# Exploring a nanobody's interface with an Ecp2 domain protein

The target is an Ecp2 effector protein domain-containing protein from leotiomyceta.

Target sequence: MRANILFALAASLLLTYASPVHPKRKDRCITMALYQDNDCQIPVPGTGNTTVNAGTCDTNVKTGWLSAIIIANNELDLDPKWPHGPEFYERNNCAVGQKRHGYSGKMGPCLRNFGFVANAVGLW

Starting nanobody, numbered sequentially along the chain: EVQLLESGGGEVQPGGSLRLSCAASGFTVSRYEVSWYRQAPGKQREWVSTINPFGFIDYAESVKGRFTISRDNAKNTLYLQMSSLRAEDTAVYYCAKGEPEEVAPDEFPVFKHYWGQGTLVTVKP

A model of the two together, with the target as the first chain:
């Protein structure tokens, strides 16, 4: 809707050609702290937090994790009815057909009780 | 507002081909797990194929090598190319959008799919 009001009411023929294509969301990301226990108390050993970009699958945390806290979310809301958060996967990939558990992108809560040790995280 | 509209079904001889389409609105196809399922008369709905946002694809064993899932992000459309069709492929085919869960840490997760109305594929005996 805002694009239609972007001013060029009479001469905006180029806007009508471009409007249906949504930009890629690869610049949206979340950053999480990952934990070895189920209560966000014992950090995964290593160098700080994990950042995952939209449309990517991060497999870099070799020890797995049982809980996580989202500490940053740079908030691009492409779908206000279905806000995106991390999807945790049991295997060291984000393949279909495996145990997985997803959460909203809300910062602060301890994300836990997956029912498996997570070894990959994707952002849809 | 999420809508999934399947098309491309019809009658076909054994060994023939069809391409099913699923036009999606209300969400971006490339950002979700999207799937094909089918339901033959008197049977439970069964999974056929899935593509996820990261490009991973899988197929039911009964269709591997004969069916190909794909998507066209510019058209926001999911496809199922079916070839070497057999009588047992006769079913209503459904497109489905998988939903990432939104749960609080202590709540029960809710898994849901959004479904289209289906398109009938009939492979003659």
């Amino acid at each position: 809707m805002r694009a239609n009001i972007l001013f060029a009411l009479a001469a905006s023929l180029l806007l009508t050609y471009a409007s249906p294509v949504h930009p890629k969301r690869k610049d949206r990301c979340i950053t999480m702290a990952l934990y070895q226990d189920n209560d966000c108390q014992i950090p995964v050993p290593g160098t700080g937090n994990t950042t995952v970009n939209a449309g990517t699958c991060d497999t870099n945390v070799k020890t797995g994790w049982l809980s996580a806290i989202i500490i940053a979310n740079n908030e691009l809301d492409l779908d206000p009815k279905w806000p995106h958060g991390p999807e945790f996967y049991e295997r060291n990939n984000c393949a279909v057909g495996q145990k997985r558990h997803g959460y909203s992108g809300k910062m602060g809560p301890c994300l836990r009780n997956f029912g498996f040790v997570a070894n990959a995280v994707g952002l849809w | 507002e999420v809508q999934l509209l399947e098309s491309g079904g019809g009658e076909v001889q054994p060994g023939g081909s069809l391409r099913l389409s699923c036009a999606a609105s209300g969400f971006t196809v490339s950002r979700y797990e999207v799937s094909w399922y089918r339901q033959a008369p008197g049977k439970q709905r069964e999974w056929v194929s899935t593509i996820n946002p990261f490009g991973f694809i899988d197929y039911a064993e009964s269709v591997k090598g004969r069916f190909t899932i794909s998507r066209d992000n510019a058209k926001n459309t999911l496809y199922l190319q079916m070839s070497s069709l057999r009588a047992e492929d006769t079913a209503v085919y459904y497109c489905a959008k998988g939903e990432p869960e939104e749960v609080a840490p202590d709540e029960f997760p809710v898994f849901k799919h959004y479904w289209g109305q289906g398109t009938l594929v009939t492979v003659k005996p």

Every structure and binding effect described here is a computational prediction, not a measurement.

## The end of CDR1

What happens when the binder's E33→Q replaces an acid in CDR1 with a neutral amide? The variant scores far below the starting design, which remains the incumbent. E33 forms a salt bridge with the target's R100 and rests against its W124, whereas the glutamine variant cannot be placed reliably on the target. The two side chains have nearly the same shape, which suggests that a negative charge at just this spot matters.

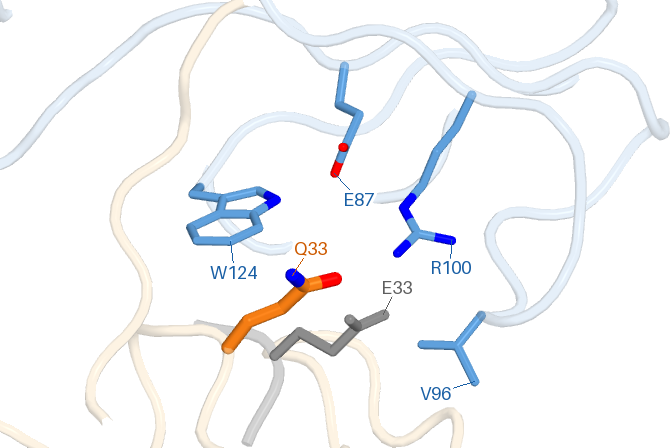
E33→Q, with the old side chain in gray, the new one in orange, and target residues E87, V96, R100 and W124 in blue. These views use one predicted model apiece and draw its polar contacts as dashes; the text goes by what most predictions agree on, which may be fewer bonds.

## The CDR2 loop

What if an amide keeps its chemistry but grows longer, as in the binder's N52→Q? Predicted affinity decreases sharply. N52 hydrogen-bonds to the backbone of target C94 and touches V96, but with glutamine no dependable binding arrangement emerges. A backbone partner has little freedom to move, so the extra methylene may carry the amide out of position.

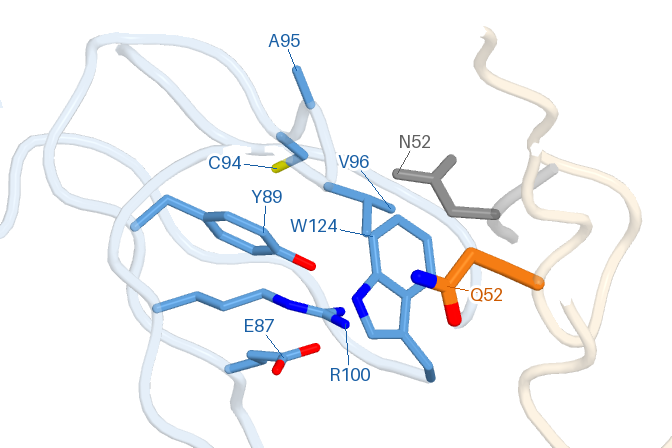
N52→Q beside target residues including C94, A95 and V96.

How does the neighboring position respond to P53→Y? This change is predicted to impair binding severely. The binder's proline sits against target W124, while the tyrosine variant's position on the target is uncertain. Proline is compact and restricts the backbone, so tyrosine could crowd the site, loosen the loop, or both.

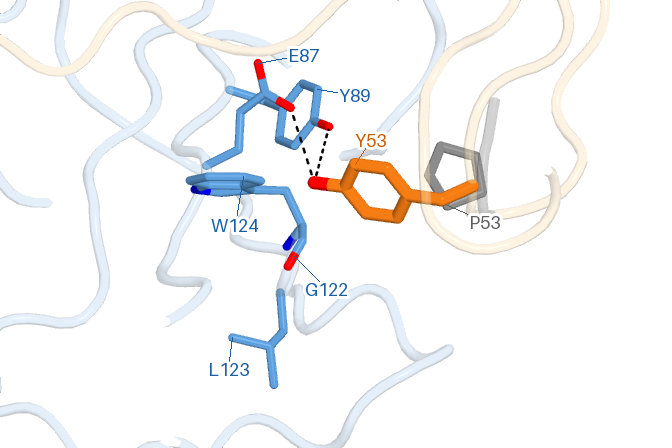
P53→Y with target residues E87, Y89, G122, L123 and W124.

What comes of F54→L, which trades the binder's aromatic ring for a branched hydrocarbon? The predicted effect is strongly negative. F54 nestles among the target's G55, T56, C57, Y89, C94, G122, L123 and W124, and the leucine variant yields no trustworthy complex. Glycines leave their backbone accessible to a flat ring, a fit that leucine probably cannot reproduce despite being hydrophobic.

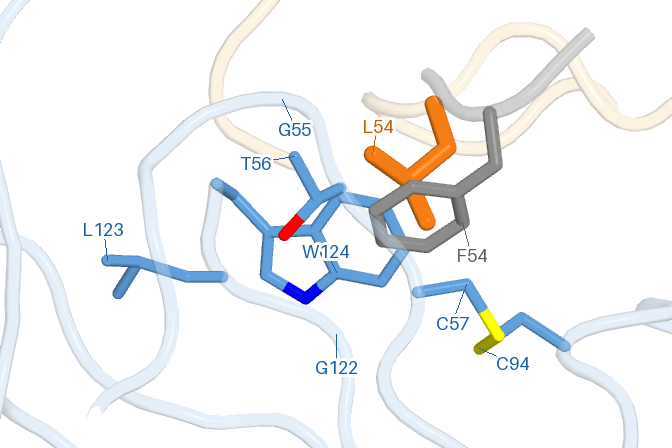
F54→L among target residues including G55, C57, G122 and W124.

And if the same position takes a charge, with F54→E? The design scores far below the incumbent. The ring that lay against target C57, Y89 and their neighbors is gone, and the model no longer settles on a placement. Glutamate would likely have to shed water to enter this largely nonpolar patch, with no positive partner there to compensate.

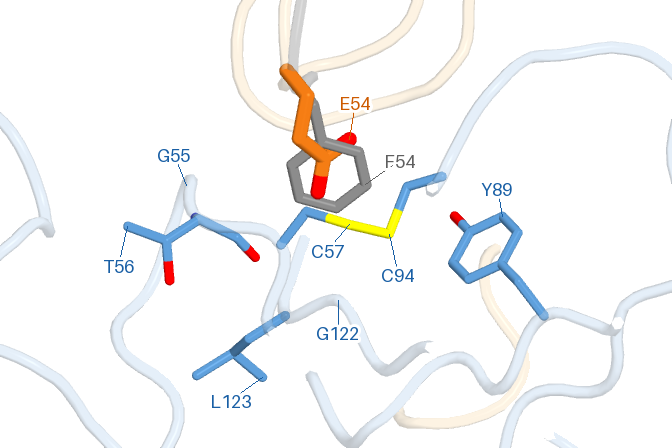
F54→E, laid onto the earlier design's pose, near target residues including C57, Y89, C94 and L123.

Where does a small, uncharged side chain leave things, as in F54→T? Predicted affinity again decreases steeply. The complex is too uncertain to assign contacts to threonine, which is presumably too short to cover the target surface that phenylalanine spans. The binder keeps F54.

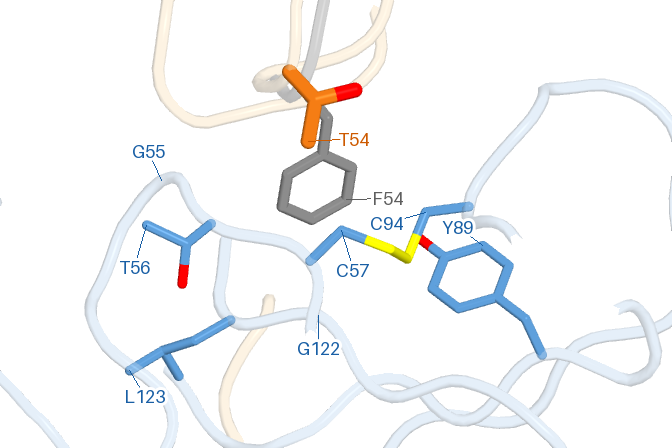
F54→T, superimposed on the earlier design's pose, with target residues including G55, C57, Y89 and G122.

Does the charge farther along the binder's CDR2 matter, as tested by D58→N? The predicted effect is about neutral, and the incumbent stays. Both side chains lean on target V96, although the binder's pose shifts. Valine offers no charge to pair with, which may be why an amide of similar size serves about as well as the acid.

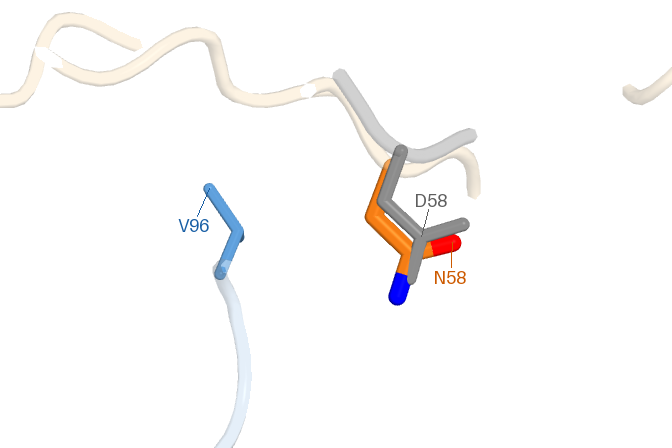
D58→N next to target residue V96.

## Side chains of CDR1 and CDR2

What follows when R31→W puts a neutral aromatic in place of a positive residue in the binder's CDR1? The change is predicted to improve binding, and this design becomes the incumbent. Arginine touched the target's R25 and H84 and hydrogen-bonded to H84, but it also held its charge close to the positive R25 and R28. Tryptophan gives up H84 and lies against R25, plausibly relieving repulsion while offering that arginine a broad ring.

The pose also shifts. The backbone of binder S30 now hydrogen-bonds to target R25, binder E102 forms a salt bridge with target K106, and binder F111 meets target W124. These additions may supply part of the gain.

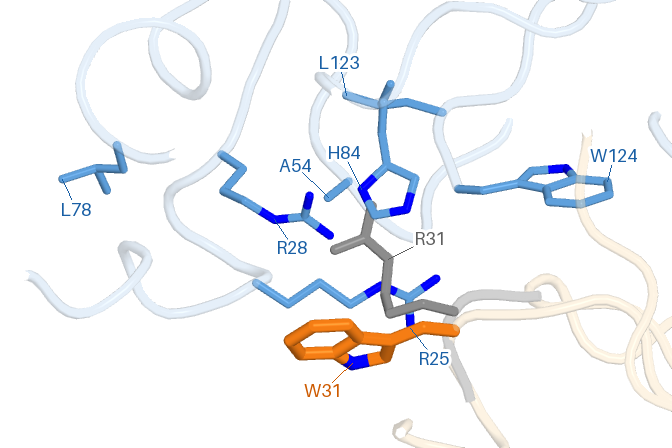
R31→W with target residues including R25, R28 and H84.

With W31 carried forward, what about the opposite kind of swap, F56→K in CDR2? It scores far below the new incumbent. The binder's F56 covers target C94 and A95, and no credible docking is found for the lysine variant. Those small nonpolar residues probably suit a ring better than a flexible chain with a charged tip.

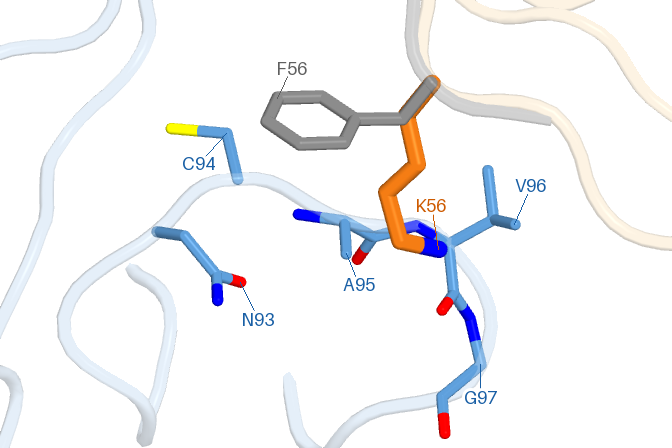
F56→K, laid onto the earlier design's pose, alongside target residues N93 through G97.

Suppose the binder's position 33 has no side chain at all: what does E33→G do? Its predicted effect is heavily negative. Glycine can supply neither the salt bridge to target R100 nor glutamate's side-chain contact with W124, and the binder's placement becomes unreliable. As in the glutamine trial, losing the acid is a likely cause, though added backbone flexibility could contribute.

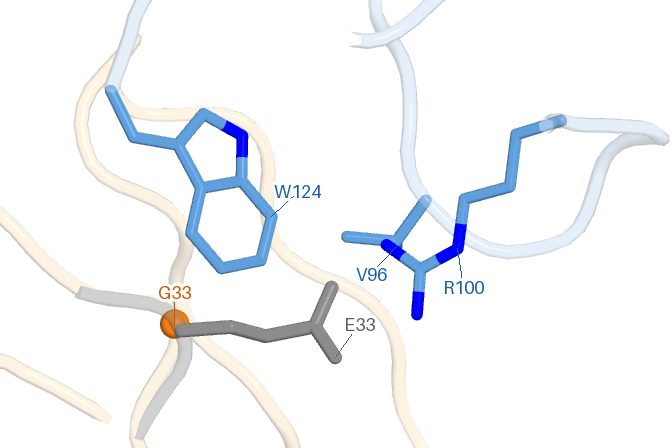
E33→G, overlaid on the earlier design's pose, with target residues V96, R100 and W124.

Then what of E33→D, which keeps the charge on a shorter side chain? It too is predicted to impair binding greatly, so E33 stays. Aspartate still forms the salt bridge with target R100, but it loses the W124 contact and sits near the target's negative E87. The salt bridge alone therefore appears insufficient. Glutamate's length seems to let it pair with R100 and touch W124 while avoiding repulsion.

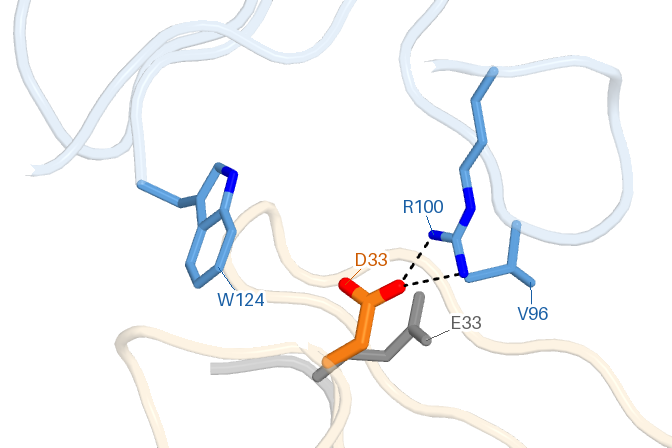
E33→D beside target residues V96, R100 and W124.

## CDR3 and its neighboring loops

How does the binder's CDR3 take P109→W, a large aromatic in place of a proline? Predicted affinity increases, and W109 joins W31 in the incumbent. Old and new residues both contact target H101. Elsewhere, binder F108 gains a contact with target Y103, while the hydrogen bond from the S30 backbone to target R25 is lost. A broader ring, or a loop freed from proline's constraint, may fit this surface better, but the trial does not separate the two.

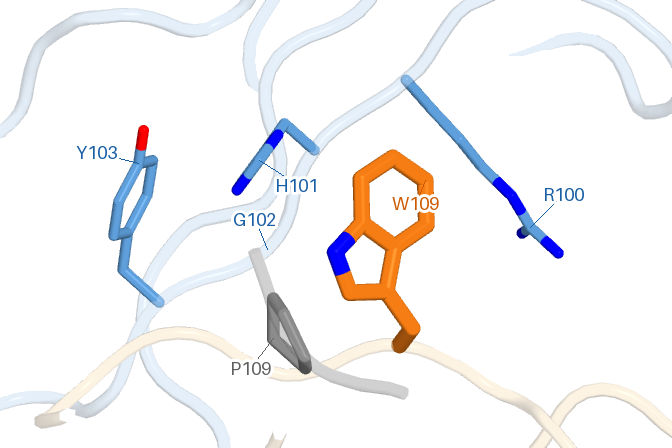
P109→W with target residues R100, H101, G102 and Y103.

Back in CDR1, what does a longer polar side chain do in S30→Q? The variant scores below the incumbent, and serine is retained. Serine only grazes target R25, and glutamine finds no lasting partner. The pose shifts so that binder W31 reaches target A54 and G55, while target W82 gains a contact with binder F108 and loses one with Y32. These exchanges do not clearly explain the decline.

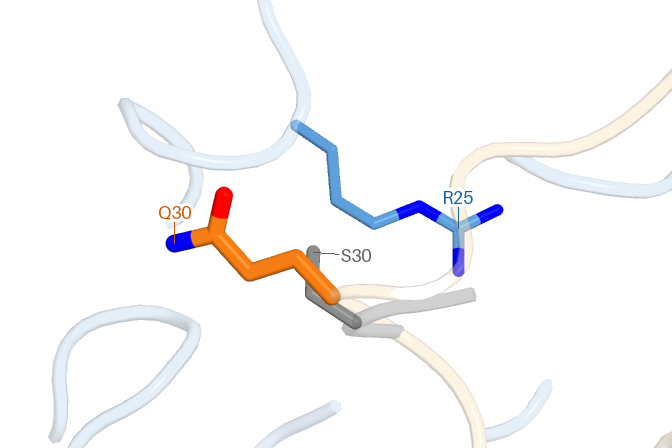
S30→Q near target residue R25.

How does isoleucine, hydrophobic and branched near the backbone, fare in CDR2 with F54→I? Predicted affinity decreases by a wide margin. In the incumbent, phenylalanine still fills the patch around target C57, Y89 and W124, whereas the isoleucine variant has no well-defined binding mode. Together with the leucine, glutamate and threonine trials, this suggests that the ring's size and flatness count for more than hydrophobicity alone.

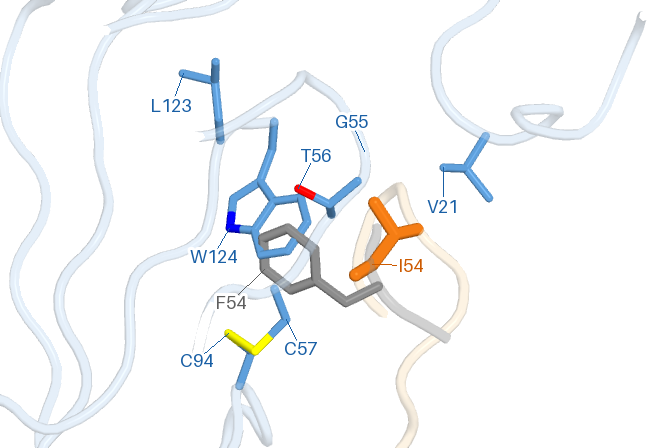
F54→I among target residues including G55, C57, C94 and W124.

What happens when phenylalanine gives way to leucine in the binder's CDR3, with F111→L? The predicted effect is positive, and the variant becomes the incumbent. By this stage F111 has no consistent contact with the target, whereas leucine settles against target W124. Binder P105 also gains a contact with target K106. Unlike F54, this ring had little interface to lose, and the smaller side chain may tuck in more easily.

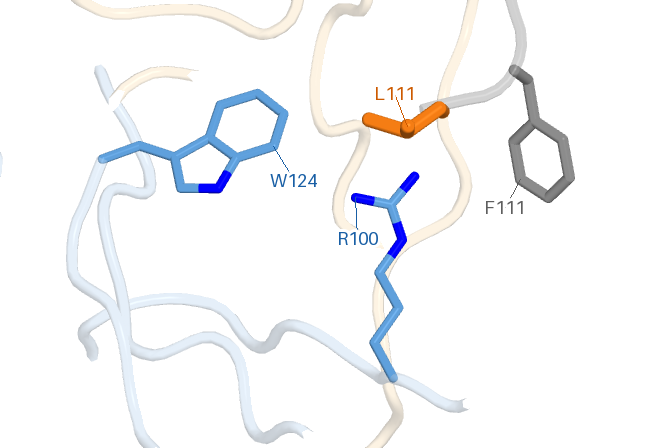
F111→L beside target residues R100 and W124.

## The whole interface

The best design overall carries R31→W/P109→W/F111→L and scores far above the starting nanobody, with a confidently predicted interface.

Final sequence: EVQLLESGGGEVQPGGSLRLSCAASGFTVSWYEVSWYRQAPGKQREWVSTINPFGFIDYAESVKGRFTISRDNAKNTLYLQMSSLRAEDTAVYYCAKGEPEEVAPDEFWVLKHYWGQGTLVTVKP

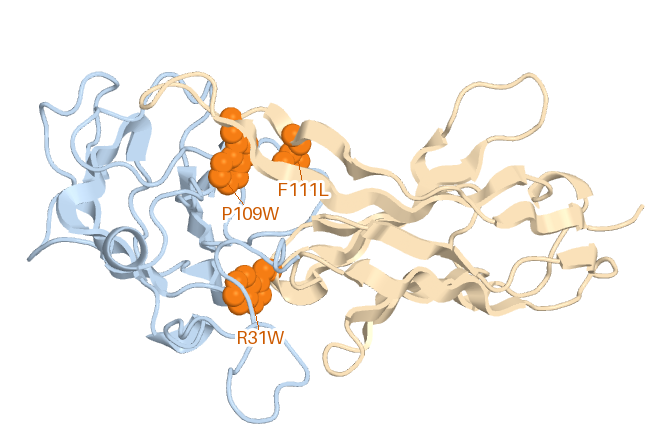
The final complex, with the target in pale blue, the binder in pale orange, and the side chains of R31→W/P109→W/F111→L as orange spheres.

So what does this target want from a binder? The predictions favor a CDR2 with phenylalanine at 54 for the patch around target C57, Y89 and W124, and another at 56 over target C94 and A95. They also favor a compact proline at 53 and a short amide at 52 for the backbone of target C94. Binder position 58 accepts either aspartate or asparagine.

In CDR1, they favor glutamate at 33, able to reach both R100 and W124 on the target, with tryptophan at 31 against target R25 and a small serine at 30. In CDR3, they favor leucine at 111 against target W124 and tryptophan at 109. In the final model, that tryptophan touches target E87, G102, Y103 and W124, and its backbone hydrogen-bonds to that of G102.

The predictions argue against placing arginine beside the target's R25 and R28, shortening or neutralizing the binder's E33, lengthening its S30 or N52, putting a bulky residue at 53, or trading the rings at 54 and 56 for smaller or charged side chains.